The target is thioredoxin from Oscillospiraceae: MIVNLDKNSFKTAIQSEKPILVDFWASWCAPCMMQGEILHQLDEKYPDLQIGKVNVDENRELAMQFRVDSIPTMILFKNNKPLELLIGLRPTDALLELFKKHGASV

The starting nanobody, numbered sequentially along its chain: QVQLQESGGGLVQAGGSLRLSCAASGNVFGLDALGWYRQAPGKEREFVAGILNDLTVYADSVKGRFTISRDNAKNTVYLQMNSLKPEDTAVYYCAASGFGGYYDYWGQGTQVTVSS

The two are predicted to dock like this:
Amino acid sequence: MIVNLDKNSFKTAIQSEKPILVDFWASWCAPCMMQGEILHQLDEKYPDLQIGKVNVDENRELAMQFRVDSIPTMILFKNNKPLELLIGLRPTDALLELFKKHGASV
Amino acid sequence: QVQLQESGGGLVQAGGSLRLSCAASGNVFGLDALGWYRQAPGKEREFVAGILNDLTVYADSVKGRFTISRDNAKNTVYLQMNSLKPEDTAVYYCAASGFGGYYDYWGQGTQVTVSS
């Protein structure tokens, strides 16, 4: 399931005992739009995977807190801990492998 | 500095085909991913198709109808558009991602008009 996150919902989402992939993006960012389609297709095939999206223009404090210097950047969280940092575009197979590595059932 | 130039747009009847080209010139080192985007009047710009290394990605609305390909020797990416529909009418933009995943470069766009 893909959900849009703000500062408050982000704090709740990353506490999950299941891995959640958080995508930091902006509407002016062309590769972010490509990454968004990759995430959409991943979600269609594996709807139980948790995916959050953080618009960096609407959530600048979050982007600064996690030192997001370029976009797209994705961070995989579990139990309130950042487990993987992905800078730049990633295909569905690479993302699926990271979810499996951190205990997602596929 | 990289410049992207789209070409191949035009007017075509529904069911027809067009082939778009996007030529990159200038300092093209470090370009990692290339993609096509489109914007219809009164709508937000949307992703159409892209190449990330050896992998192609398509929006659901164009899967099976559009094919993206790349000629690295010419620094050119192509979008073969088949079975065109009036809903495909838009300005089509090429964009390239620099190394590290942020975009530096957009083309000026080429108009595609599909008449019923």
């Amino acid at each position: 399931m893909i959900v849009n996150l703000d500062k408050n919902s982000f704090k709740t989402a990353i506490q999950s005992e299941k891995p959640i992939l958080v995508d930091f993006w902006a509407s002016w960012c062309a590769p972010c739009m490509m990454q968004g389609e990759i995430l959409h297709q991943l979600d269609e095939k594996y709807p139980d995977l948790q995916i959050g999206k953080v618009n960096v223009d609407e959530n600048r404090e979050l982007a600064m807190q996690f030192r997001v210097d370029s976009i797209p950047t994705m961070i995989l969280f579990k139990n309130n801990k950042p487990l993987e940092l992905l800078i730049g575009l990633r295909p569905t197979d690479a993302l699926l492998e990271l979810f499996k590595k951190h205990g997602a059932s596929v | 500095q990289v410049q992207l130039q789209e070409s191949g747009g035009g007017l075509v009847q529904a069911g027809g085909s067009l082939r778009l080209s996007c030529a990159a010139s200038g300092n093209v080192f470090g370009l990692d991913a290339l993609g096509w985007y489109r914007q219809a009047p009164g709508k937000e710009r949307e992703f159409v198709a892209g190449i990330l290394n050896d992998l192609t990605v398509y929006a659901d609305s164009v899967k099976g109808r559009f094919t993206i390909s790349r000629d690295n020797a010419k620094n050119t990416v192509y979008l073969q558009m088949n079975s065109l529909k009036p809903e495909d009418t838009a300005v089509y933009y090429c964009a390239a991602s620099g190394f590290g995943g942020y975009y530096d470069y957009w083309g000026q766009g080429t108009q595609v008009t599909v008449s019923s």

All structures and binding outcomes here are computer predictions from a modelled interface, and none has been measured.

What does Tyr103→Phe, in the binder's CDR3, do to binding? Affinity is expected to stay about the same. Neither ring makes a lasting contact with the target, so the lost hydroxyl apparently has no role at the interface. The parent sequence, meaning the best design so far, remains the starting nanobody.

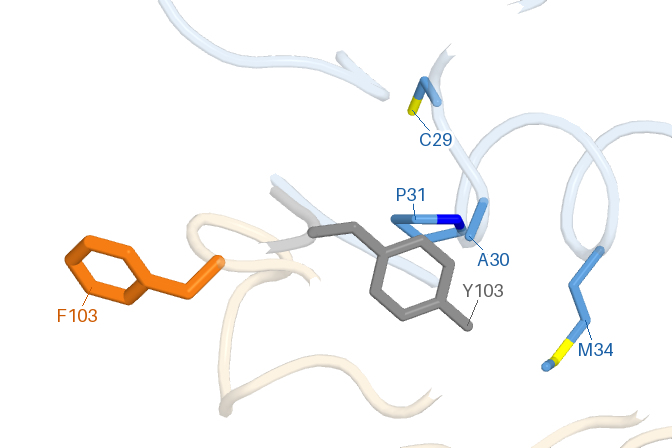
Tyr103→Phe, with the old side chain in gray, the new one in orange, and target Cys29, Ala30, Pro31 and Met34 in blue. The close-ups each come from a single predicted structure, whose polar contacts are dashed; the discussion ignores those that don't recur across predictions.

How does a variant with Gly100→Leu in CDR3 compare? No real change in affinity is expected, and the mutation is not kept. Glycine only grazes target Ser70, Ile87 and Gly88, whereas leucine rests against Ser70 and Ile87. Meanwhile, binder Phe47 loses its packing with target Met33, so the gain and the loss may cancel.

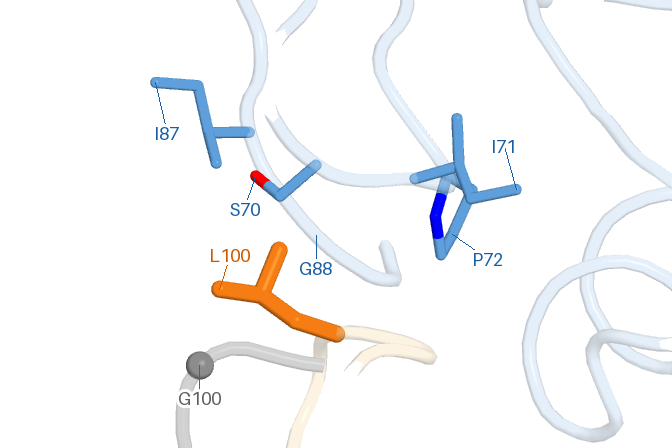
Gly100→Leu near target Ser70, Ile71, Pro72, Ile87 and Gly88, with the old binder laid onto the new pose.

What follows from Leu34→Val + Tyr102→Phe, in CDR1 and CDR3? Predicted affinity holds level, and the parent sequence stays. Binder residue 34 only brushes target Met34 in either form, and both rings at 102 lie against target Ser70. A backbone hydrogen bond appears between binder Gly100 and target Gly88, without evident benefit.

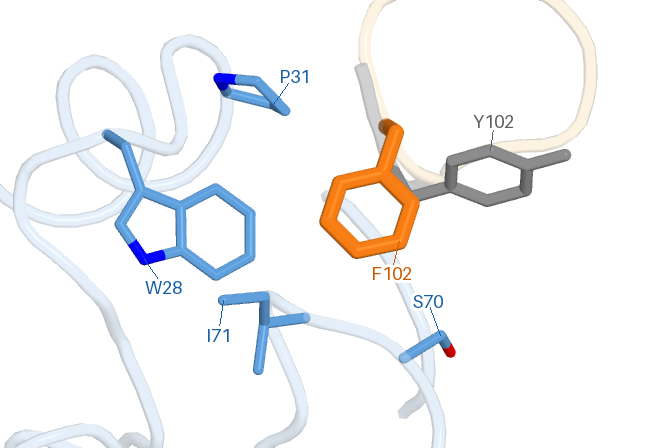
Tyr102→Phe beside target Trp28, Pro31, Ser70 and Ile71.

Does Gly101→Asn in CDR3 alter binding? It is expected to leave affinity much as it is, so glycine stays. Glycine lightly touches target Ile71, and asparagine adds only an equally faint contact with Ser70. Its amide seems to find no hydrogen-bonding partner on the target.

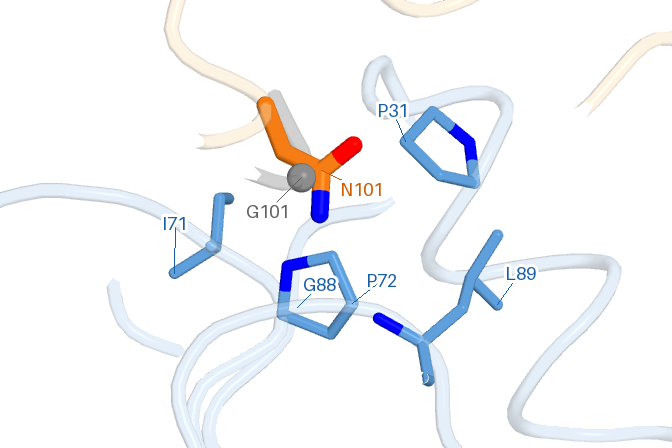
Gly101→Asn with target Pro31, Ile71, Pro72, Gly88 and Leu89.

What happens when CDR3 carries Gly100→Leu + Tyr103→Trp? The pair is expected to reduce affinity sharply and is discarded. In the parent sequence, Gly100 skims target Ser70, Ile87 and Gly88, and Tyr103 has no stable target contact. The variant cannot be placed reliably on the target, so its contacts are unknown. Since Leu100 alone is tolerated, suspicion falls on the bulky tryptophan or on the combination.

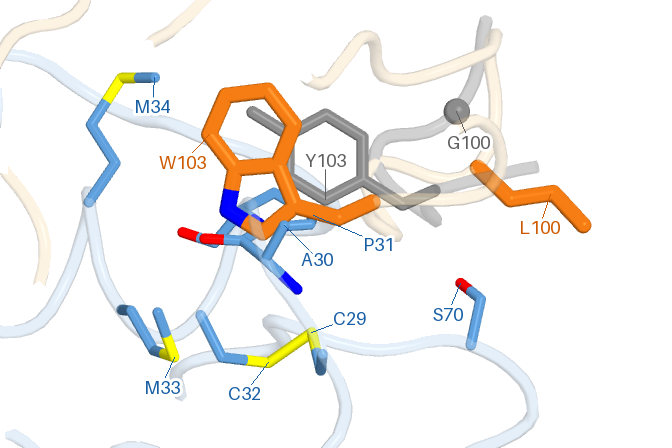
Gly100→Leu + Tyr103→Trp laid onto the earlier pose, with target Cys29, Ala30, Pro31, Cys32, Met33, Met34 and Ser70.

How does Leu34→Gln + Tyr103→Trp, spanning CDR1 and CDR3, fare? Reduced affinity is expected, and neither mutation is kept. Binder Leu34 hardly reaches target Met34, Tyr103 has no steady partner, and the variant has no dependable binding geometry. Trp103 is common to both unfavorable pairs, which suggests that it fits poorly, although a polar glutamine in place of leucine could also disturb the nanobody's own packing.

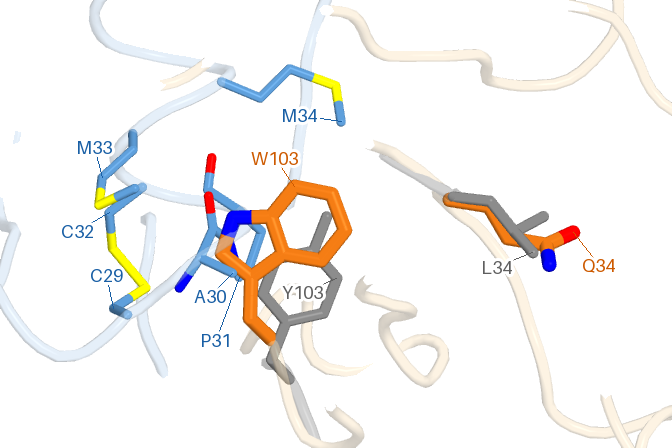
Leu34→Gln + Tyr103→Trp laid onto the earlier pose, with target Cys29, Ala30, Pro31, Cys32, Met33 and Met34.

What is the effect of Asp104→Asn in CDR3? This mutation is expected to enhance affinity, and it enters the parent sequence. Aspartate makes no persistent target contact, while asparagine lightly touches target Trp28, Cys29, Ala30 and Pro31. Binder framework residue Arg45 also gains packing against target Met33. A neutral amide probably approaches this uncharged patch more easily than a carboxylate, which is costly to strip of water and cannot donate hydrogen bonds.

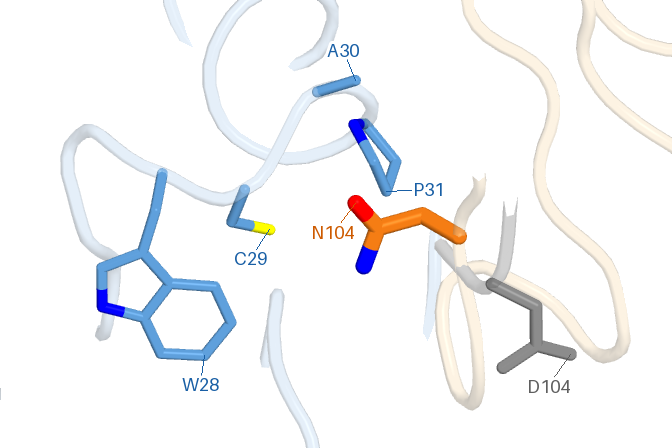
Asp104→Asn beside target Trp28, Cys29, Ala30 and Pro31.

What does Ala95→Leu do at the base of CDR3? A large reduction in affinity is expected, so alanine stays. Alanine just reaches target Ala30, and with leucine the model finds no convincing arrangement of the complex. The likely reading is that this position lacks room for a larger side chain. A faint contact need not mean there is a cavity to fill.

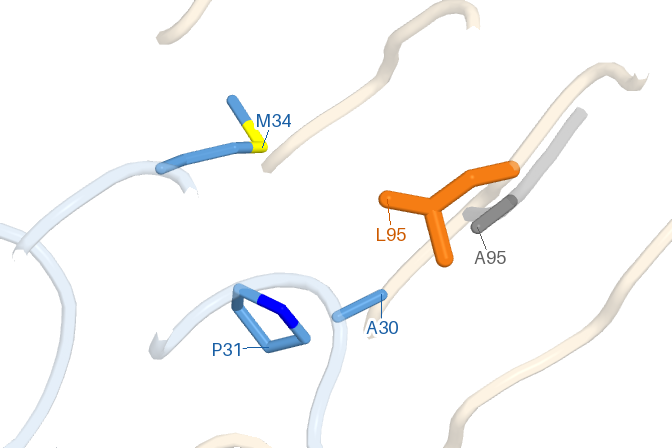
Ala95→Leu near target Ala30, Pro31 and Met34.

How does binding respond to Ala59→Pro + Gly101→Glu, in CDR2 and CDR3? Expected affinity is essentially unchanged, and the pair is set aside. Proline keeps alanine's slight contact with target Glu37 and adds one with Gln41. Glutamate grazes only target Ile71, where glycine also reaches Pro31 and Pro72. Elsewhere, binder Asn104 settles against target Ala30, while binder Asp60 escapes the like charge of target Glu37 but loses its hydrogen bond to His40. These changes plausibly offset one another.

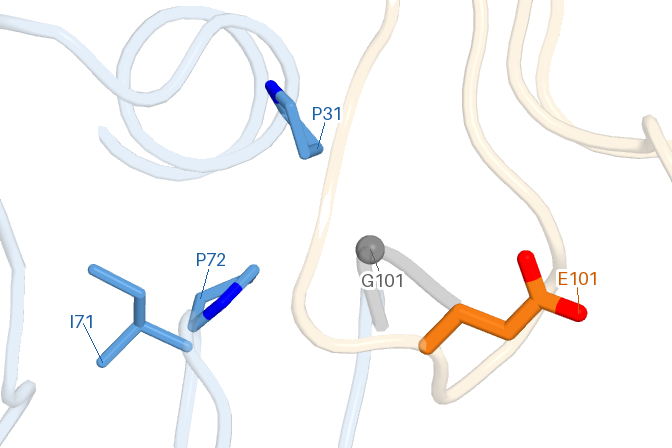
Gly101→Glu with target Pro31, Ile71 and Pro72.

What comes of Ser97→Arg + Tyr102→Leu in CDR3? Together they are expected to reduce affinity greatly, and the parent sequence stands. Ser97 sits against target Pro31 and Tyr102 against target Ser70, but the variant's placement is too uncertain to assign contacts. A long, charged arginine may crowd the proline, though its effect cannot be separated from the loss of the aromatic ring.

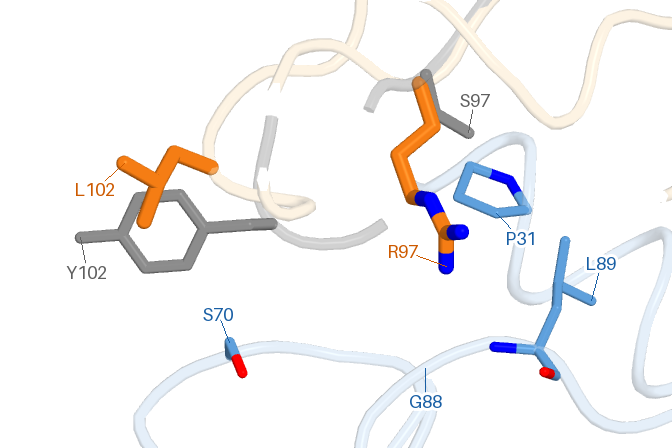
Ser97→Arg + Tyr102→Leu with target Pro31, Ser70, Gly88 and Leu89.

Does Leu34→Ile in CDR1 make a difference? Affinity is predicted to be about equal, and leucine is retained. Both isomers make only glancing contact with target Met34. As with the earlier valine, the position appears to accept another aliphatic side chain without profiting from it.

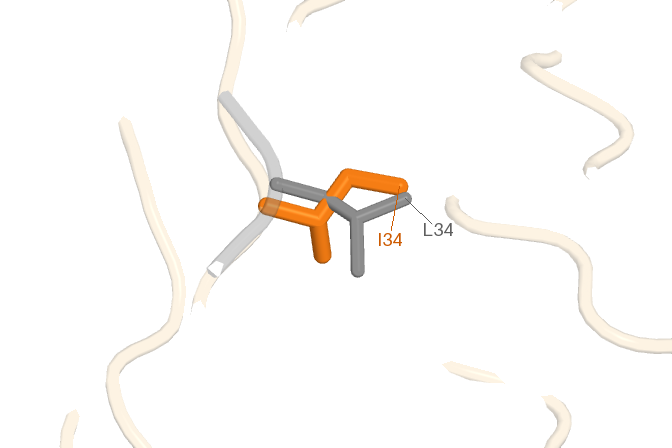
Leu34→Ile, with no target residue close enough to be drawn.

Where does Leu52→Tyr + Gly100→Asp, in CDR2 and CDR3, leave the binder? Enhanced affinity is expected, and both mutations are carried forward. Tyrosine packs against target Leu89, as leucine does. Residue 100 shifts from light contacts with target Pro72, Gly88 and Leu89 to light contacts with Ser70, Ile71, Pro72, Ile87 and Gly88. Its neighbor, binder Phe99, now lies against target Gly88 and forms a backbone-to-backbone hydrogen bond with Leu89. Better seating of CDR3 may explain the gain, but neither mutation can be credited alone.

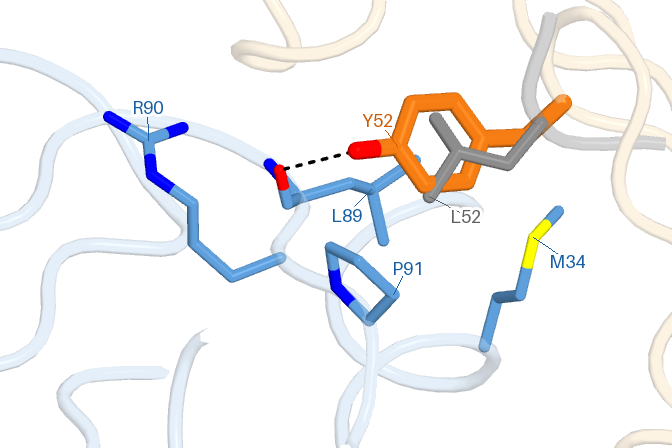
Leu52→Tyr beside target Met34, Leu89, Arg90 and Pro91.

What about Ile51→Met + Asn104→Gly, in CDR2 and CDR3? The combination is expected to reduce affinity and is dropped. Either residue at 51 makes only marginal contact with target Met34. Asn104, however, now hydrogen-bonds to the backbone of target Trp28 and Ala30, and glycine keeps no steady contact. Binder Phe99 also loses its hold on target Gly88 and Leu89, and binder Asp60 its bond to target His40. These losses seem to outweigh new packing between binder Trp106 and target Met33.

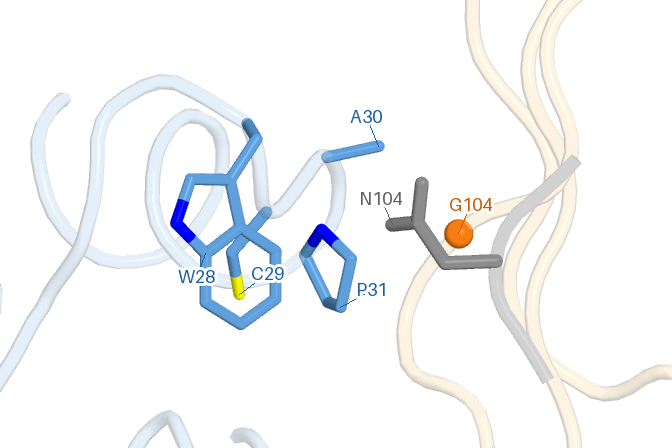
Asn104→Gly beside target Trp28, Cys29, Ala30 and Pro31.

How does Phe99→Val in CDR3 affect binding? Valine is expected to enhance affinity and joins the parent sequence. The backbone hydrogen bond to target Leu89 survives, while packing moves from target Gly88 to Leu89 itself. Binder Tyr52 also gains contact with target Met34 and Ile38. The smaller, branched side chain may let both loops fit more closely against this hydrophobic surface.

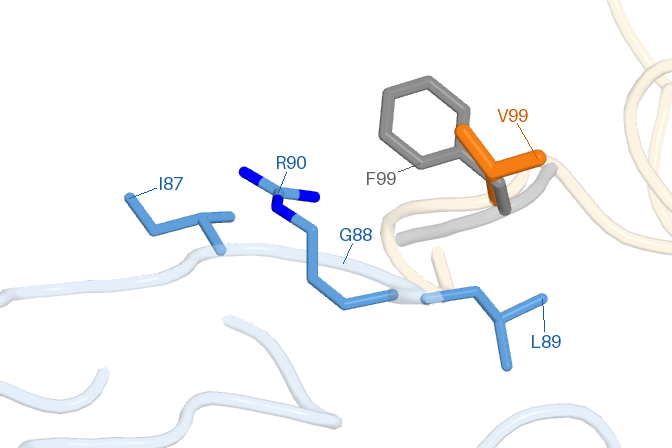
Phe99→Val with target Ile87, Gly88, Leu89 and Arg90.

What results from Ser97→Lys in CDR3? Affinity is expected to fall steeply, so serine stays. Lysine still lies against target Pro31, but binder Val99 loses its backbone bond to target Leu89, and binder Arg45 comes away from target Met33. A long, positive side chain here probably pushes other parts of the interface out of place, which would also fit the earlier arginine variant.

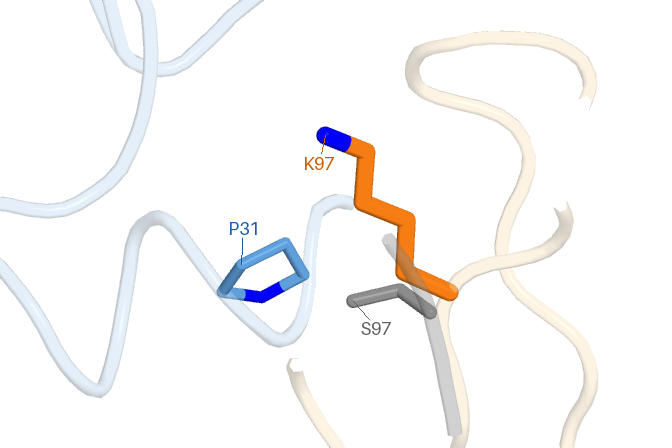
Ser97→Lys next to target Pro31.

How does a variant with Ala33→Leu + Leu34→Ile in CDR1 perform? Strongly reduced affinity is expected, and it is not adopted. Ala33 only skims target Leu89, whereas Leu33 presses against target Pro31, Met34 and Leu89. Binder residue 34 loses its faint touch on target Met34, and binder Tyr52 loses its packing with target Met34 and Ile38. Ile34 alone is neutral in an earlier parent sequence, so Leu33 is the likelier cause, perhaps by competing with Tyr52 for space.

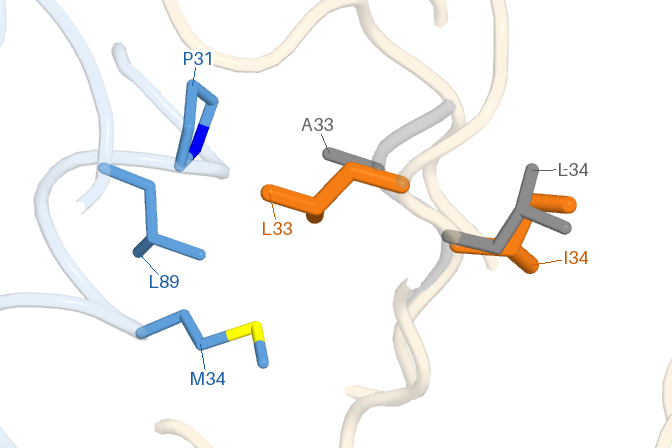
Ala33→Leu + Leu34→Ile with target Pro31, Met34 and Leu89.

What does Val28→Thr in CDR1 bring? No appreciable shift in affinity is expected, and valine remains. Neither residue has a lasting contact with the target, so exchanging a methyl group for a hydroxyl here presumably leaves the interface undisturbed.

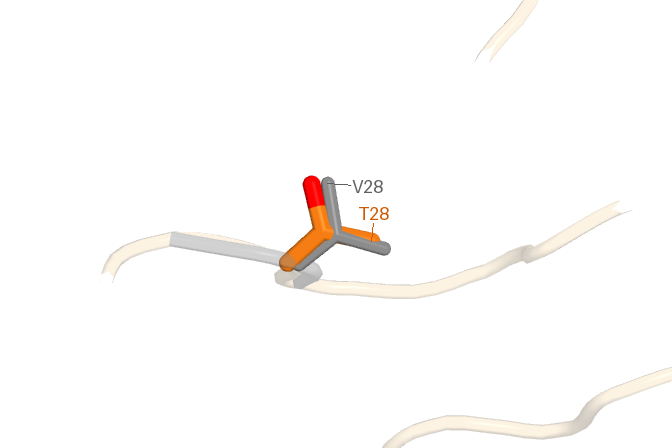
Val28→Thr, with no target residue near enough to be shown.

What is the outcome of Gly50→Leu + Gly101→Trp, in CDR2 and CDR3? These mutations are expected to reduce affinity severely, and both glycines stay. Gly50 grazes target Met34, and Gly101 grazes target Pro31, Ile71 and Pro72. The variant yields no trustworthy model of the complex. Either large side chain could cause crowding or restrict the backbone. Position 101 tolerates asparagine and glutamate, but tryptophan is bigger, so the cause remains open.

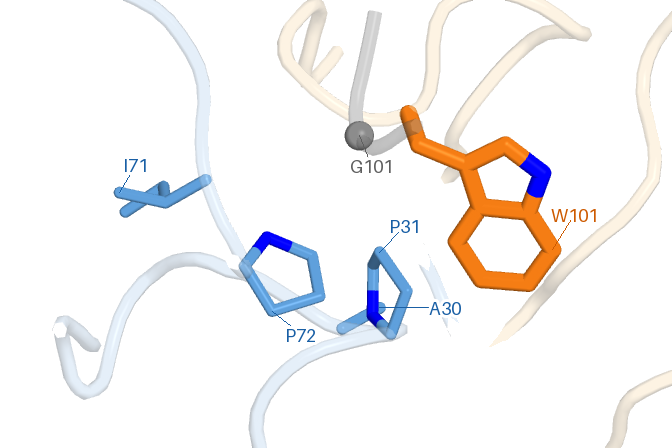
Gly101→Trp near target Ala30, Pro31, Ile71 and Pro72.

How does Ser97→Ala + Gly98→Ser in CDR3 compare with the parent sequence? The pair is expected to enhance affinity, and both mutations are kept. Residue 97 still rests on target Pro31 and residue 98 still brushes it, while binder Val57 loses its packing with target Ile38. These contacts do not explain the gain. Alanine may suit the nonpolar proline ring, or serine may stiffen the loop, but neither mutation is tested alone.

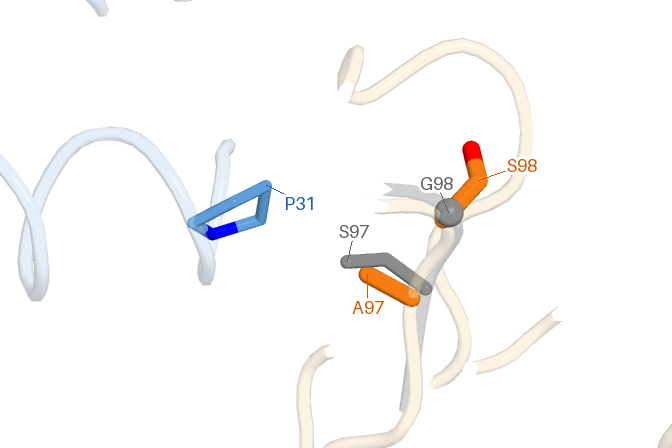
Ser97→Ala + Gly98→Ser next to target Pro31.

The best design overall carries Leu52→Tyr + Ser97→Ala + Gly98→Ser + Phe99→Val + Gly100→Asp + Asp104→Asn. Its interface is modelled with confidence, and its affinity is expected to be greatly enhanced over that of the starting nanobody.

Its sequence is: QVQLQESGGGLVQAGGSLRLSCAASGNVFGLDALGWYRQAPGKEREFVAGIYNDLTVYADSVKGRFTISRDNAKNTVYLQMNSLKPEDTAVYYCAAASVDGYYNYWGQGTQVTVSS

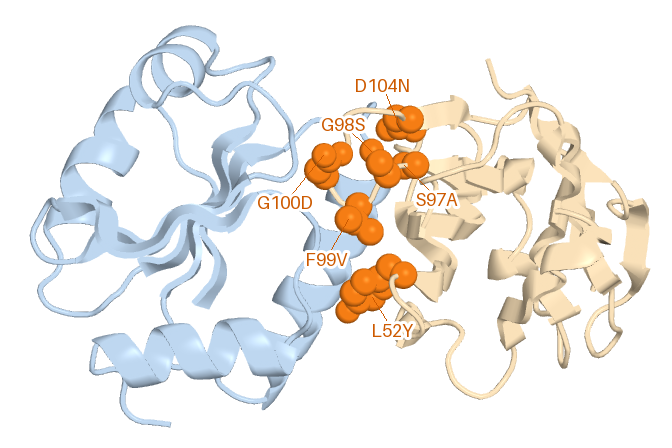
The whole final complex, with the target in pale blue, the binder in pale orange and the side chains that differ from the start as orange spheres.

Against this thioredoxin, the predictions favor a binder that covers a largely hydrophobic surface and hydrogen-bonds to the exposed backbone beside it. Framework residues carry much of the interface, mostly through aromatic side chains. Binder Tyr37 and Trp106 lie against target Ala30 and bond to the backbone of Ala30 and Trp28, respectively. Binder Tyr37, Arg45 and Phe47 cover target Met33, with Phe47 extending to Met34 and Glu37.

In CDR2, the favored design has an aromatic Tyr52 across target Met34, Ile38, Leu89 and Pro91, supported by the binder's aliphatic Leu55 and Val57. The backbone of binder Tyr58 bonds to target Gln41, and binder Asp60 bonds to target His40 despite the target's nearby Glu37 and Glu44. In CDR3, the predictions favor a small residue at 97 against target Pro31, a compact hydrophobic residue at 99 whose backbone pairs with target Leu89, and a neutral amide at 104 that bonds to the backbone of target Ala30.

The predictions argue against long, positive side chains at binder position 97 and against leucine at 95. Less certainly, because the evidence comes from paired mutations, they also disfavor removing the amide at 104, leucine at 33 or 50, and tryptophan at 101 or 103. Extra contact at one position appears to be worth little if it costs packing or backbone hydrogen bonds elsewhere.